Interviewer: The target is an SseB protein N-terminal domain-containing protein from Pseudonocardiales.

Target sequence: MEDRPVIPPMVYLACDSVDGDDFIVHVRATKDDERAVFVYSAYDRLLNCCGPHQRWVVLPTRNLERVAEHVHFDMILIDIEMPEELRRKAA

Starting minibinder: NSKPKVSEIEVESEEGKMVPVEVIELEDYIILNIKFKDEDFGERFIKELVEKLKDKFLSIEVFKYVDDKGNFRFQLVLFKK

Predicted structure:
Amino acid sequence: MEDRPVIPPMVYLACDSVDGDDFIVHVRATKDDERAVFVYSAYDRLLNCCGPHQRWVVLPTRNLERVAEHVHFDMILIDIEMPEELRRKAA
Amino acid sequence: NSKPKVSEIEVESEEGKMVPVEVIELEDYIILNIKFKDEDFGERFIKELVEKLKDKFLSIEVFKYVDDKGNFRFQLVLFKK
């Protein structure tokens, strides 16, 4: 039995857009038709993994269950490098 | 723009070392993310920092973890009064 990844109580959630309290979560389909969201444990991880133009919100990790009620996803990836082709260019 | 401000400050430890501290300020709380190569020094620094801050905030949560590169990381969540 594998241990779960350790996730701090507050994470950066990668978003396609952020406008006040409204945000659109970045969701990626995996090869098995599962949908993943990307979270980052610290800003330096977000910056190194996604580049300086990635939009994000900060939220309690426990709130990811509430996000799941509104955004379909099956898995959470922590501190995973965003593929270069998916990285946001300068606004 | 509603994006929270992210900054980095340096905080001097009681042992004289300068420690970079990532600061994210939000409406109701402040997040501090701090990375160390030395676990024992990190533990002492975080204890010092919490003692200095505890009277200024409603509460402080401390979370310790080790990242995939072997750094000892601490996240402090400071809840504003």
């Amino acid at each position: 039995m594998e241990d779960r990844p350790v996730i701090p109580p507050m994470v950066y959630l990668a978003c396609d857009s952020v406008d006040g309290d409204d945000f659109i979560v970045h969701v990626r389909a995996t090869k098995d038709d599962e949908r993943a969201v990307f979270v980052y444990s610290a800003y330096d991880r977000l910056l190194n993994c996604c580049g300086p133009h990635q939009r994000w919100v900060v939220l309690p990790t426990r709130n990811l269950e509430r996000v799941a009620e509104h955004v379909h996803f099956d898995m959470i990836l922590i501190d995973i490098e965003m593929p270069e082709e998916l990285r946001r260019k300068a606004a | 723009n509603s994006k929270p401000k992210v900054s980095e400050i340096e905080v001097e430890s009681e042992e004289g070392k300068m420690v970079p501290v990532e600061v994210i300020e939000l409406e109701d709380y402040i997040i501090l993310n701090i990375k160390f190569k030395d676990e024992d020094f990190g533990e002492r620094f975080i204890k010092e920092l919490v003692e200095k801050l505890k009277d200024k905030f409603l509460s402080i949560e401390v979370f310790k973890y080790v990242d995939d590169k072997g750094n000892f990381r601490f996240q402090l969540v400071l809840f504003k009064k």

Designer: Every structure and binding effect here is predicted, and none is measured.

Interviewer: The first trial puts E22P/Y65R/D68E into the binder. How does it fare?

Designer: It ranks far lower, with no dependable binding pose. Originally, E22 hydrogen-bonds to the target's Y12 and Y43 backbone, Y65 lies against its P8 and S41, and D68 forms a salt bridge with its R45. Proline suits strands poorly, but any of these mutations could be responsible. The starting design remains the template, our best so far.

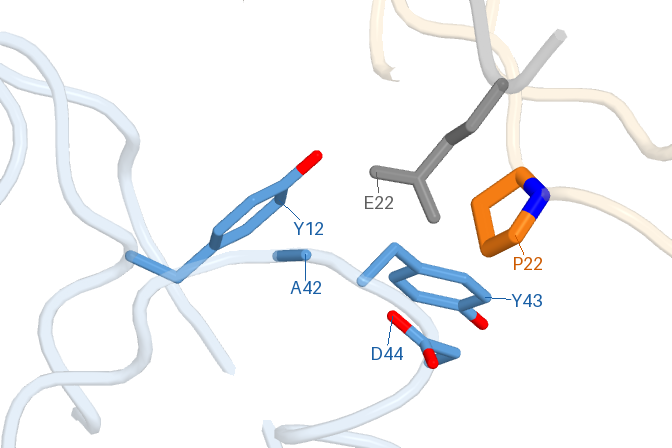
E22P laid onto the earlier pose near Y12, Y43 and D44, with the old side chain gray, the new orange and target residues blue. Only one of the repeated predictions is pictured each time, with dashes for its possible hydrogen bonds; only those that persist from model to model count as bonds in the text.

Interviewer: What about V6I, in the binder's first strand?

Designer: It scores about level, so the template stays. Both side chains rest against the target's Y43 and W56, and the extra methyl group reaches no new partner.

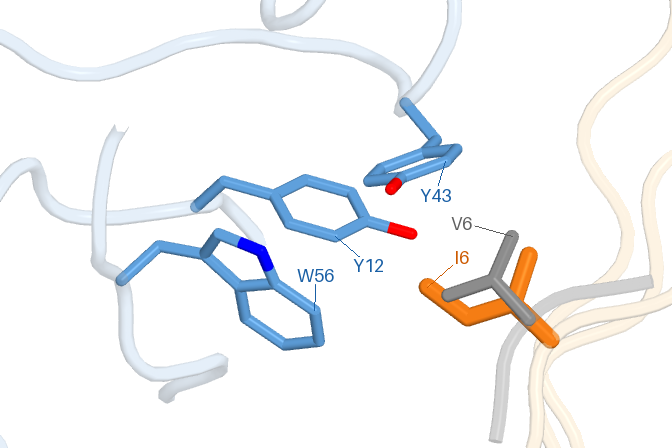
V6I beside the target's Y43 and W56.

Interviewer: And Q75I?

Designer: That is computed to be strongly unfavorable, and the placement becomes uncertain. Q75 lies along the target's P8, P9 and M10, hydrogen-bonding to the M10 backbone. Isoleucine's side chain cannot make that bond, which may explain the drop.

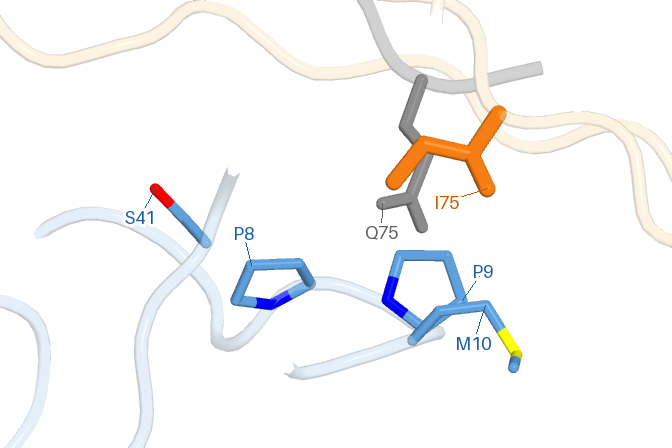
Q75I with the target's P8, P9 and M10.

Interviewer: What does R73Y do?

Designer: The variant is predicted to bind more weakly, with no reliable pose. R73 forms a salt bridge with the target's D44 and leans on its R45 despite their like charges. Tyrosine gives up the charge pairing.

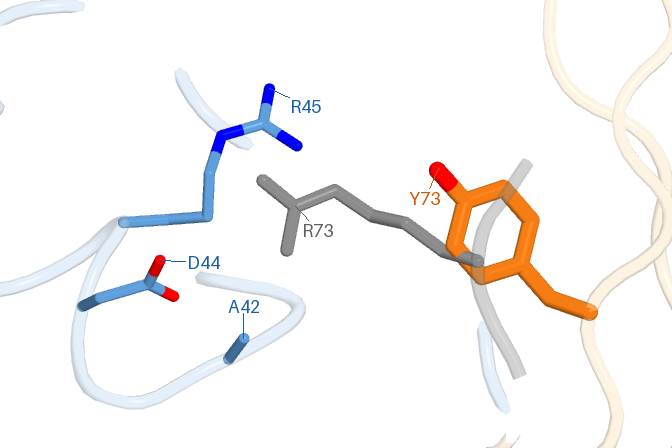
R73Y near the target's D44 and R45.

Interviewer: How about R73K, which keeps the charge?

Designer: It also ranks lower and lacks a trustworthy pose. Charge alone seems insufficient. Arginine's flat guanidinium group may pair with the target's D44 and lie against R45 in a way lysine cannot.

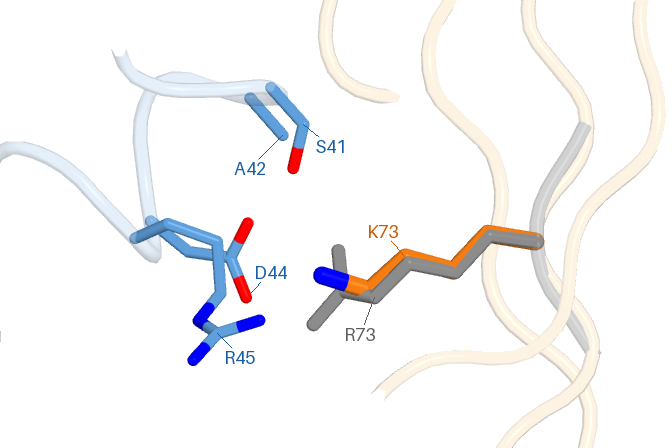
R73K laid onto the earlier pose near the target's D44 and R45.

Interviewer: Next is V6I/I24V/R73Q.

Designer: This scores below the template, again without a clear placement. V6I was neutral alone, I24V shortens a side chain touching the target's Y12, and R73Q removes the partner for its D44. That fits a need for arginine, though I24V could contribute.

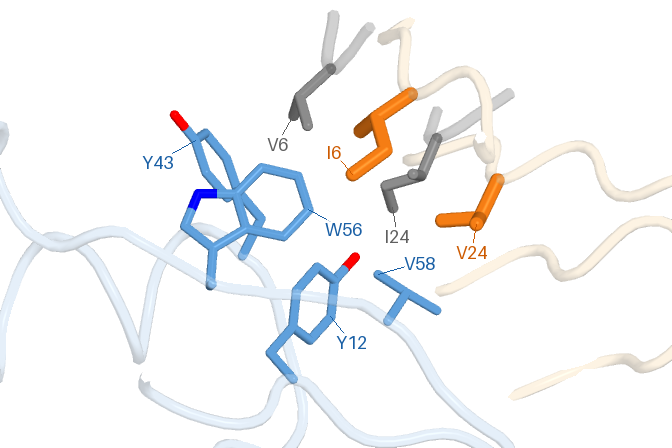
V6I and I24V with the target's Y12, Y43 and W56.

Interviewer: And I24K/R73Y?

Designer: It ranks far lower, and its pose is unresolved. R73Y alone cost less, so I24K appears to add a penalty, perhaps by putting a charge where isoleucine covered the target's Y12 ring.

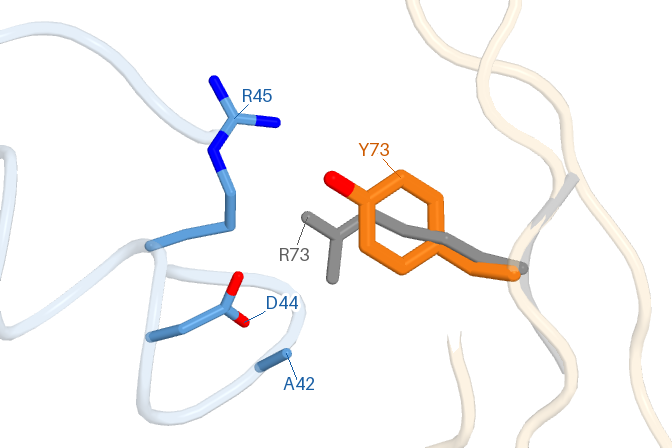
R73Y laid onto the earlier pose beside the target's D44 and R45.

Interviewer: What happens with the larger aromatics of P4W/V6F/F63W?

Designer: The ranking hardly moves, and the template stands. W4 adds the target's V58 to its W56 contact, while F6 keeps Y43 but loses W56. W63 holds the target's P8 and P9 but lets go of its V6 and I7. Gains and losses may cancel.

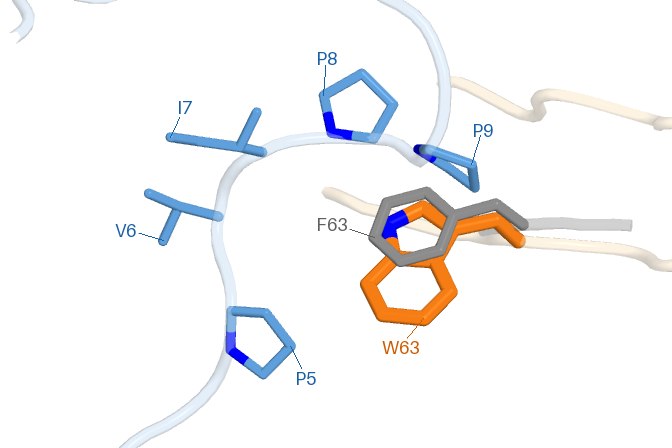
F63W along the target's V6, I7, P8 and P9.

Interviewer: How does V77F compare?

Designer: It scores about the same and is not kept. Valine only grazes the target's P9 and M10, whereas phenylalanine presses against both and P8. However, the binder shifts and its E22 loses its hydrogen bonds, possibly offsetting the added packing.

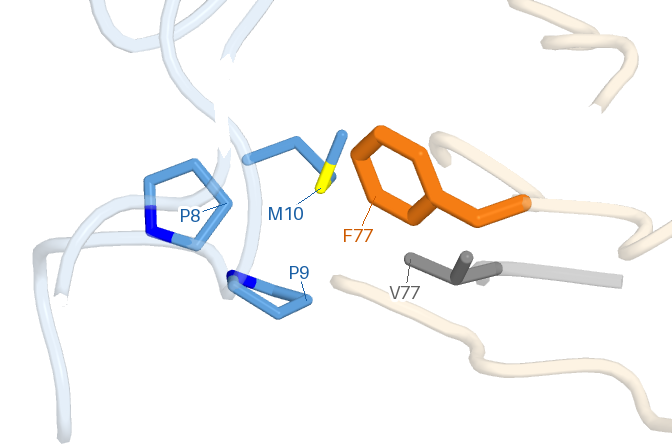
V77F facing the target's P8, P9 and M10.

Interviewer: What about I31A, in the third strand?

Designer: It is predicted to bind much more tightly and becomes the template. Alanine still touches the target's M10. The binder's I24 now reaches V58 and its N33 hydrogen-bonds to the S41 backbone, though its V6 leaves Y43. Less bulk may let this particular design settle differently.

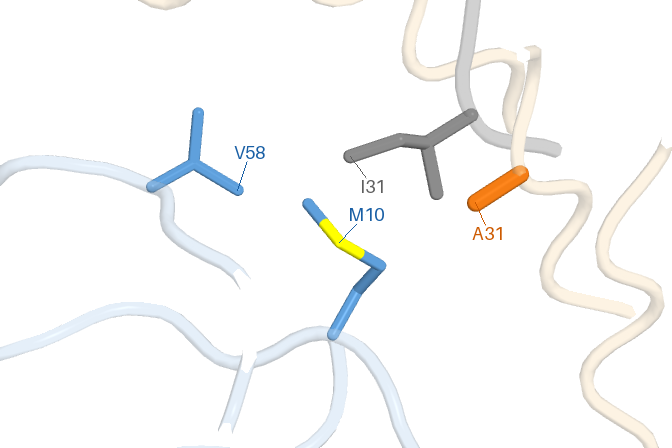
I31A near the target's M10 and V58.

Interviewer: From there, what does N1S/S2P/A31I give?

Designer: It scores far below the new template. S1 gains hydrogen bonds to the target's D21, and P2 makes no lasting contact. With isoleucine back against M10, the new contacts from the binder's I24 and N33 disappear. That points to A31I, but it isn't isolated.

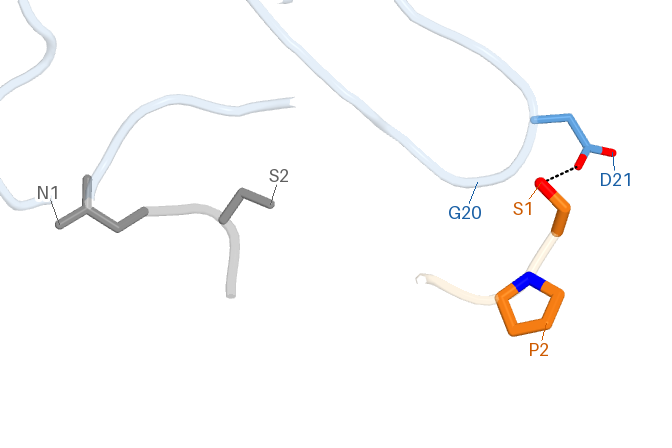
N1S and S2P near the target's G20 and D21, with the old binder laid onto the new pose.

Interviewer: And N1S/D28E/Y65W?

Designer: That is computed to be favorable, and all three mutations carry forward. S1 hydrogen-bonds to the target's D21, while position 28 has no stable contact before or after. W65 gives up tyrosine's hydrogen bond to S41 but offers a broader ring to the target's V6, P8 and S41. This trial cannot divide the credit.

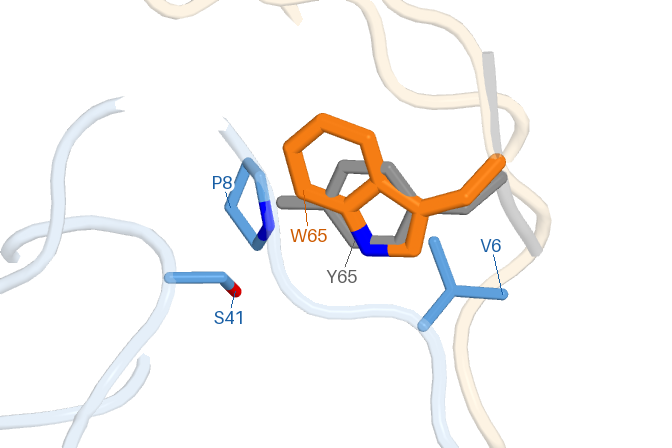
Y65W against the target's V6, P8 and S41.

Interviewer: Next comes E22Y/A31I/W65Y.

Designer: It ranks far lower, with no convincing pose. It replaces the glutamate bonded to the target's Y12 and Y43, restores bulk beside M10 and shrinks the ring over P8. These effects can't be separated here.

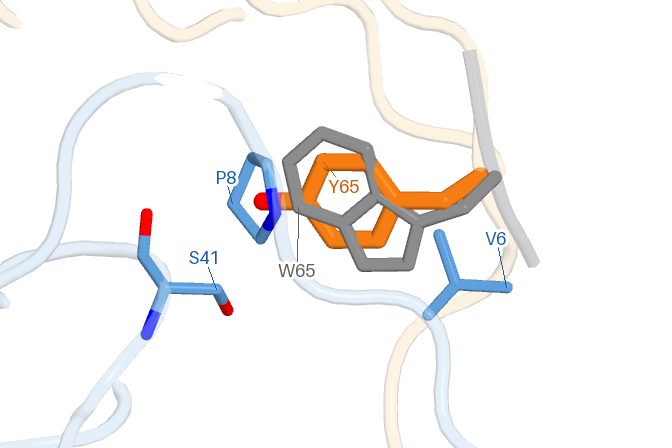
W65Y laid onto the earlier pose near the target's V6, P8 and S41.

Interviewer: What about A31V/D67Y?

Designer: The pair is computed to be very unfavorable. V31 still meets the target's M10. Position 67 goes from brushing R45 to brushing D79, and the binder's neighboring D68 loses its salt bridge with R45. That loss may matter, but either mutation could be behind it.

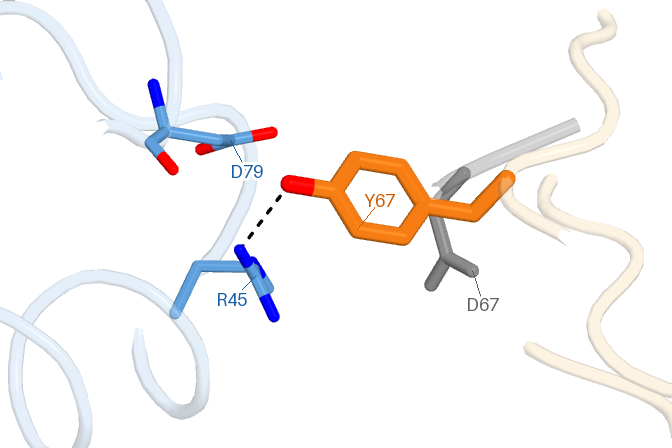
D67Y with the target's R45 and D79.

Interviewer: How does F63I/Q75H do?

Designer: Predicted binding is much weaker. F63 spans the target's V6 through P9, whereas isoleucine reaches only P9. H75 touches P8, P9 and S41 but lacks glutamine's bond to the M10 backbone. Both plausibly loosen the hold on this proline-rich loop.

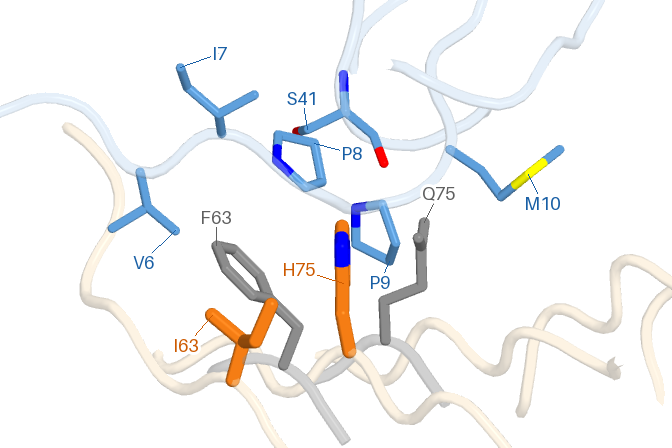
Q75H and F63I along the target's V6 through M10.

Interviewer: And N33H/Q75A?

Designer: It scores far below the template and cannot be placed with confidence. N33 was touching the target's A42 and bonding to its S41 backbone, where histidine may fit poorly. Alanine cannot replace Q75's bond to M10, echoing the earlier substitutions there.

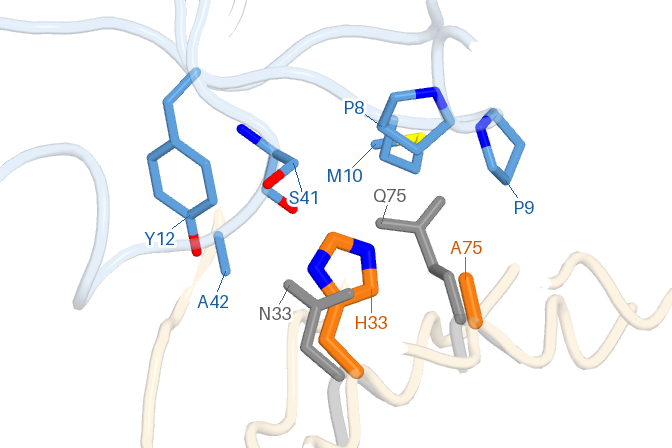
N33H and Q75A near the target's M10, S41 and A42.

Interviewer: What does E22Y/A31I do with W65 left in place?

Designer: It ranks higher and becomes the template. Y22 trades glutamate's hydrogen bonds for packing on the target's Y43 and D44, removing a negative charge beside D44. I31 contacts M10, and the binder's V6 and I24 both meet Y43. Since A31I accompanied losses before, Y22 may change what fits at 31. This variant differs from E22Y/A31I/W65Y only at 65, so tryptophan is strongly favored in this setting.

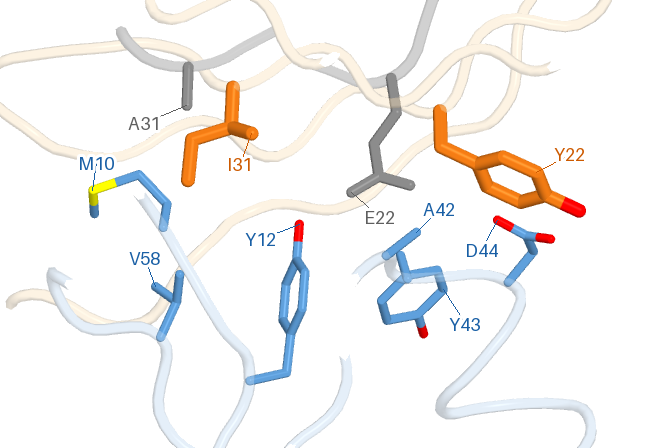
E22Y and A31I with the target's M10, Y43 and D44.

Interviewer: And Y22V/N33D/F63Y?

Designer: That is predicted to bind far more weakly. V22 keeps the target's Y43 but loses D44, and the binder's I24 slips off Y43. D33 retains asparagine's bonds to Y12 and the Y43 backbone, and Y63 covers the same loop as phenylalanine. Burying a charge at 33 could be costly, but these modest contact changes don't explain so large a drop.

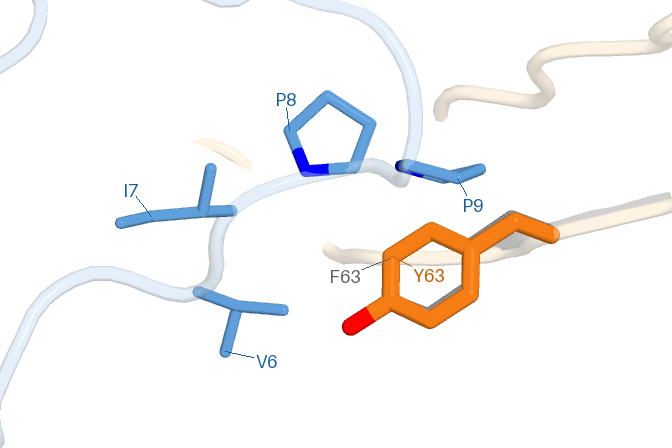
F63Y beside the target's V6, I7, P8 and P9.

Interviewer: Which design is best overall?

Designer: The one carrying N1S/E22Y/D28E/Y65W, with isoleucine back at 31. It ranks far above the start, and its predicted interface is confident.

Final sequence: SSKPKVSEIEVESEEGKMVPVYVIELEEYIILNIKFKDEDFGERFIKELVEKLKDKFLSIEVFKWVDDKGNFRFQLVLFKK

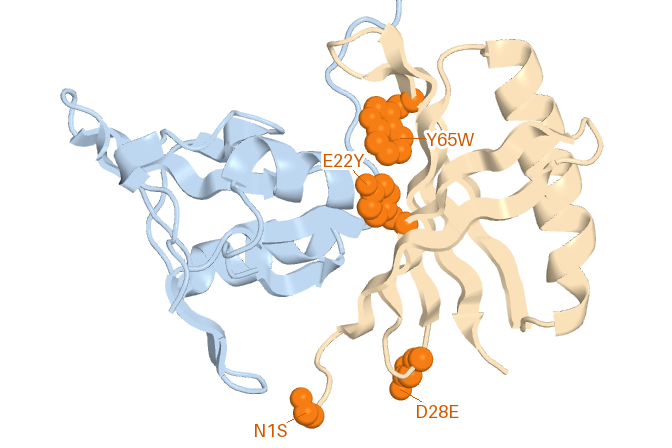
The final complex, with the target pale blue, the binder pale orange and side chains that differ from the start as orange spheres.

Interviewer: What does this target want from a binder?

Designer: The predictions favor aromatic cover for the target's V6 to P9 loop, from the binder's F63 and W65, with Q75 bonding to the M10 backbone. Opposite the target's D44 and R45, they favor arginine at 73, and the best design adds salt bridges from K35 and D68.

Around the target's Y12 and Y43, they favor nonpolar I24, a neutral hydrogen-bonding N33, and Y22, although the evidence for each comes from combined mutations. Position 31 faces M10 with a nonpolar side chain whose preferred size depends on context: alanine does well alongside E22, and isoleucine alongside Y22 and W65.

Extra bulk at binder positions 4, 6 and 77 brings no predicted gain in the variants tried. The predictions argue against replacing R73 or Q75, putting lysine at 24, or shrinking the aromatics at 63 and 65.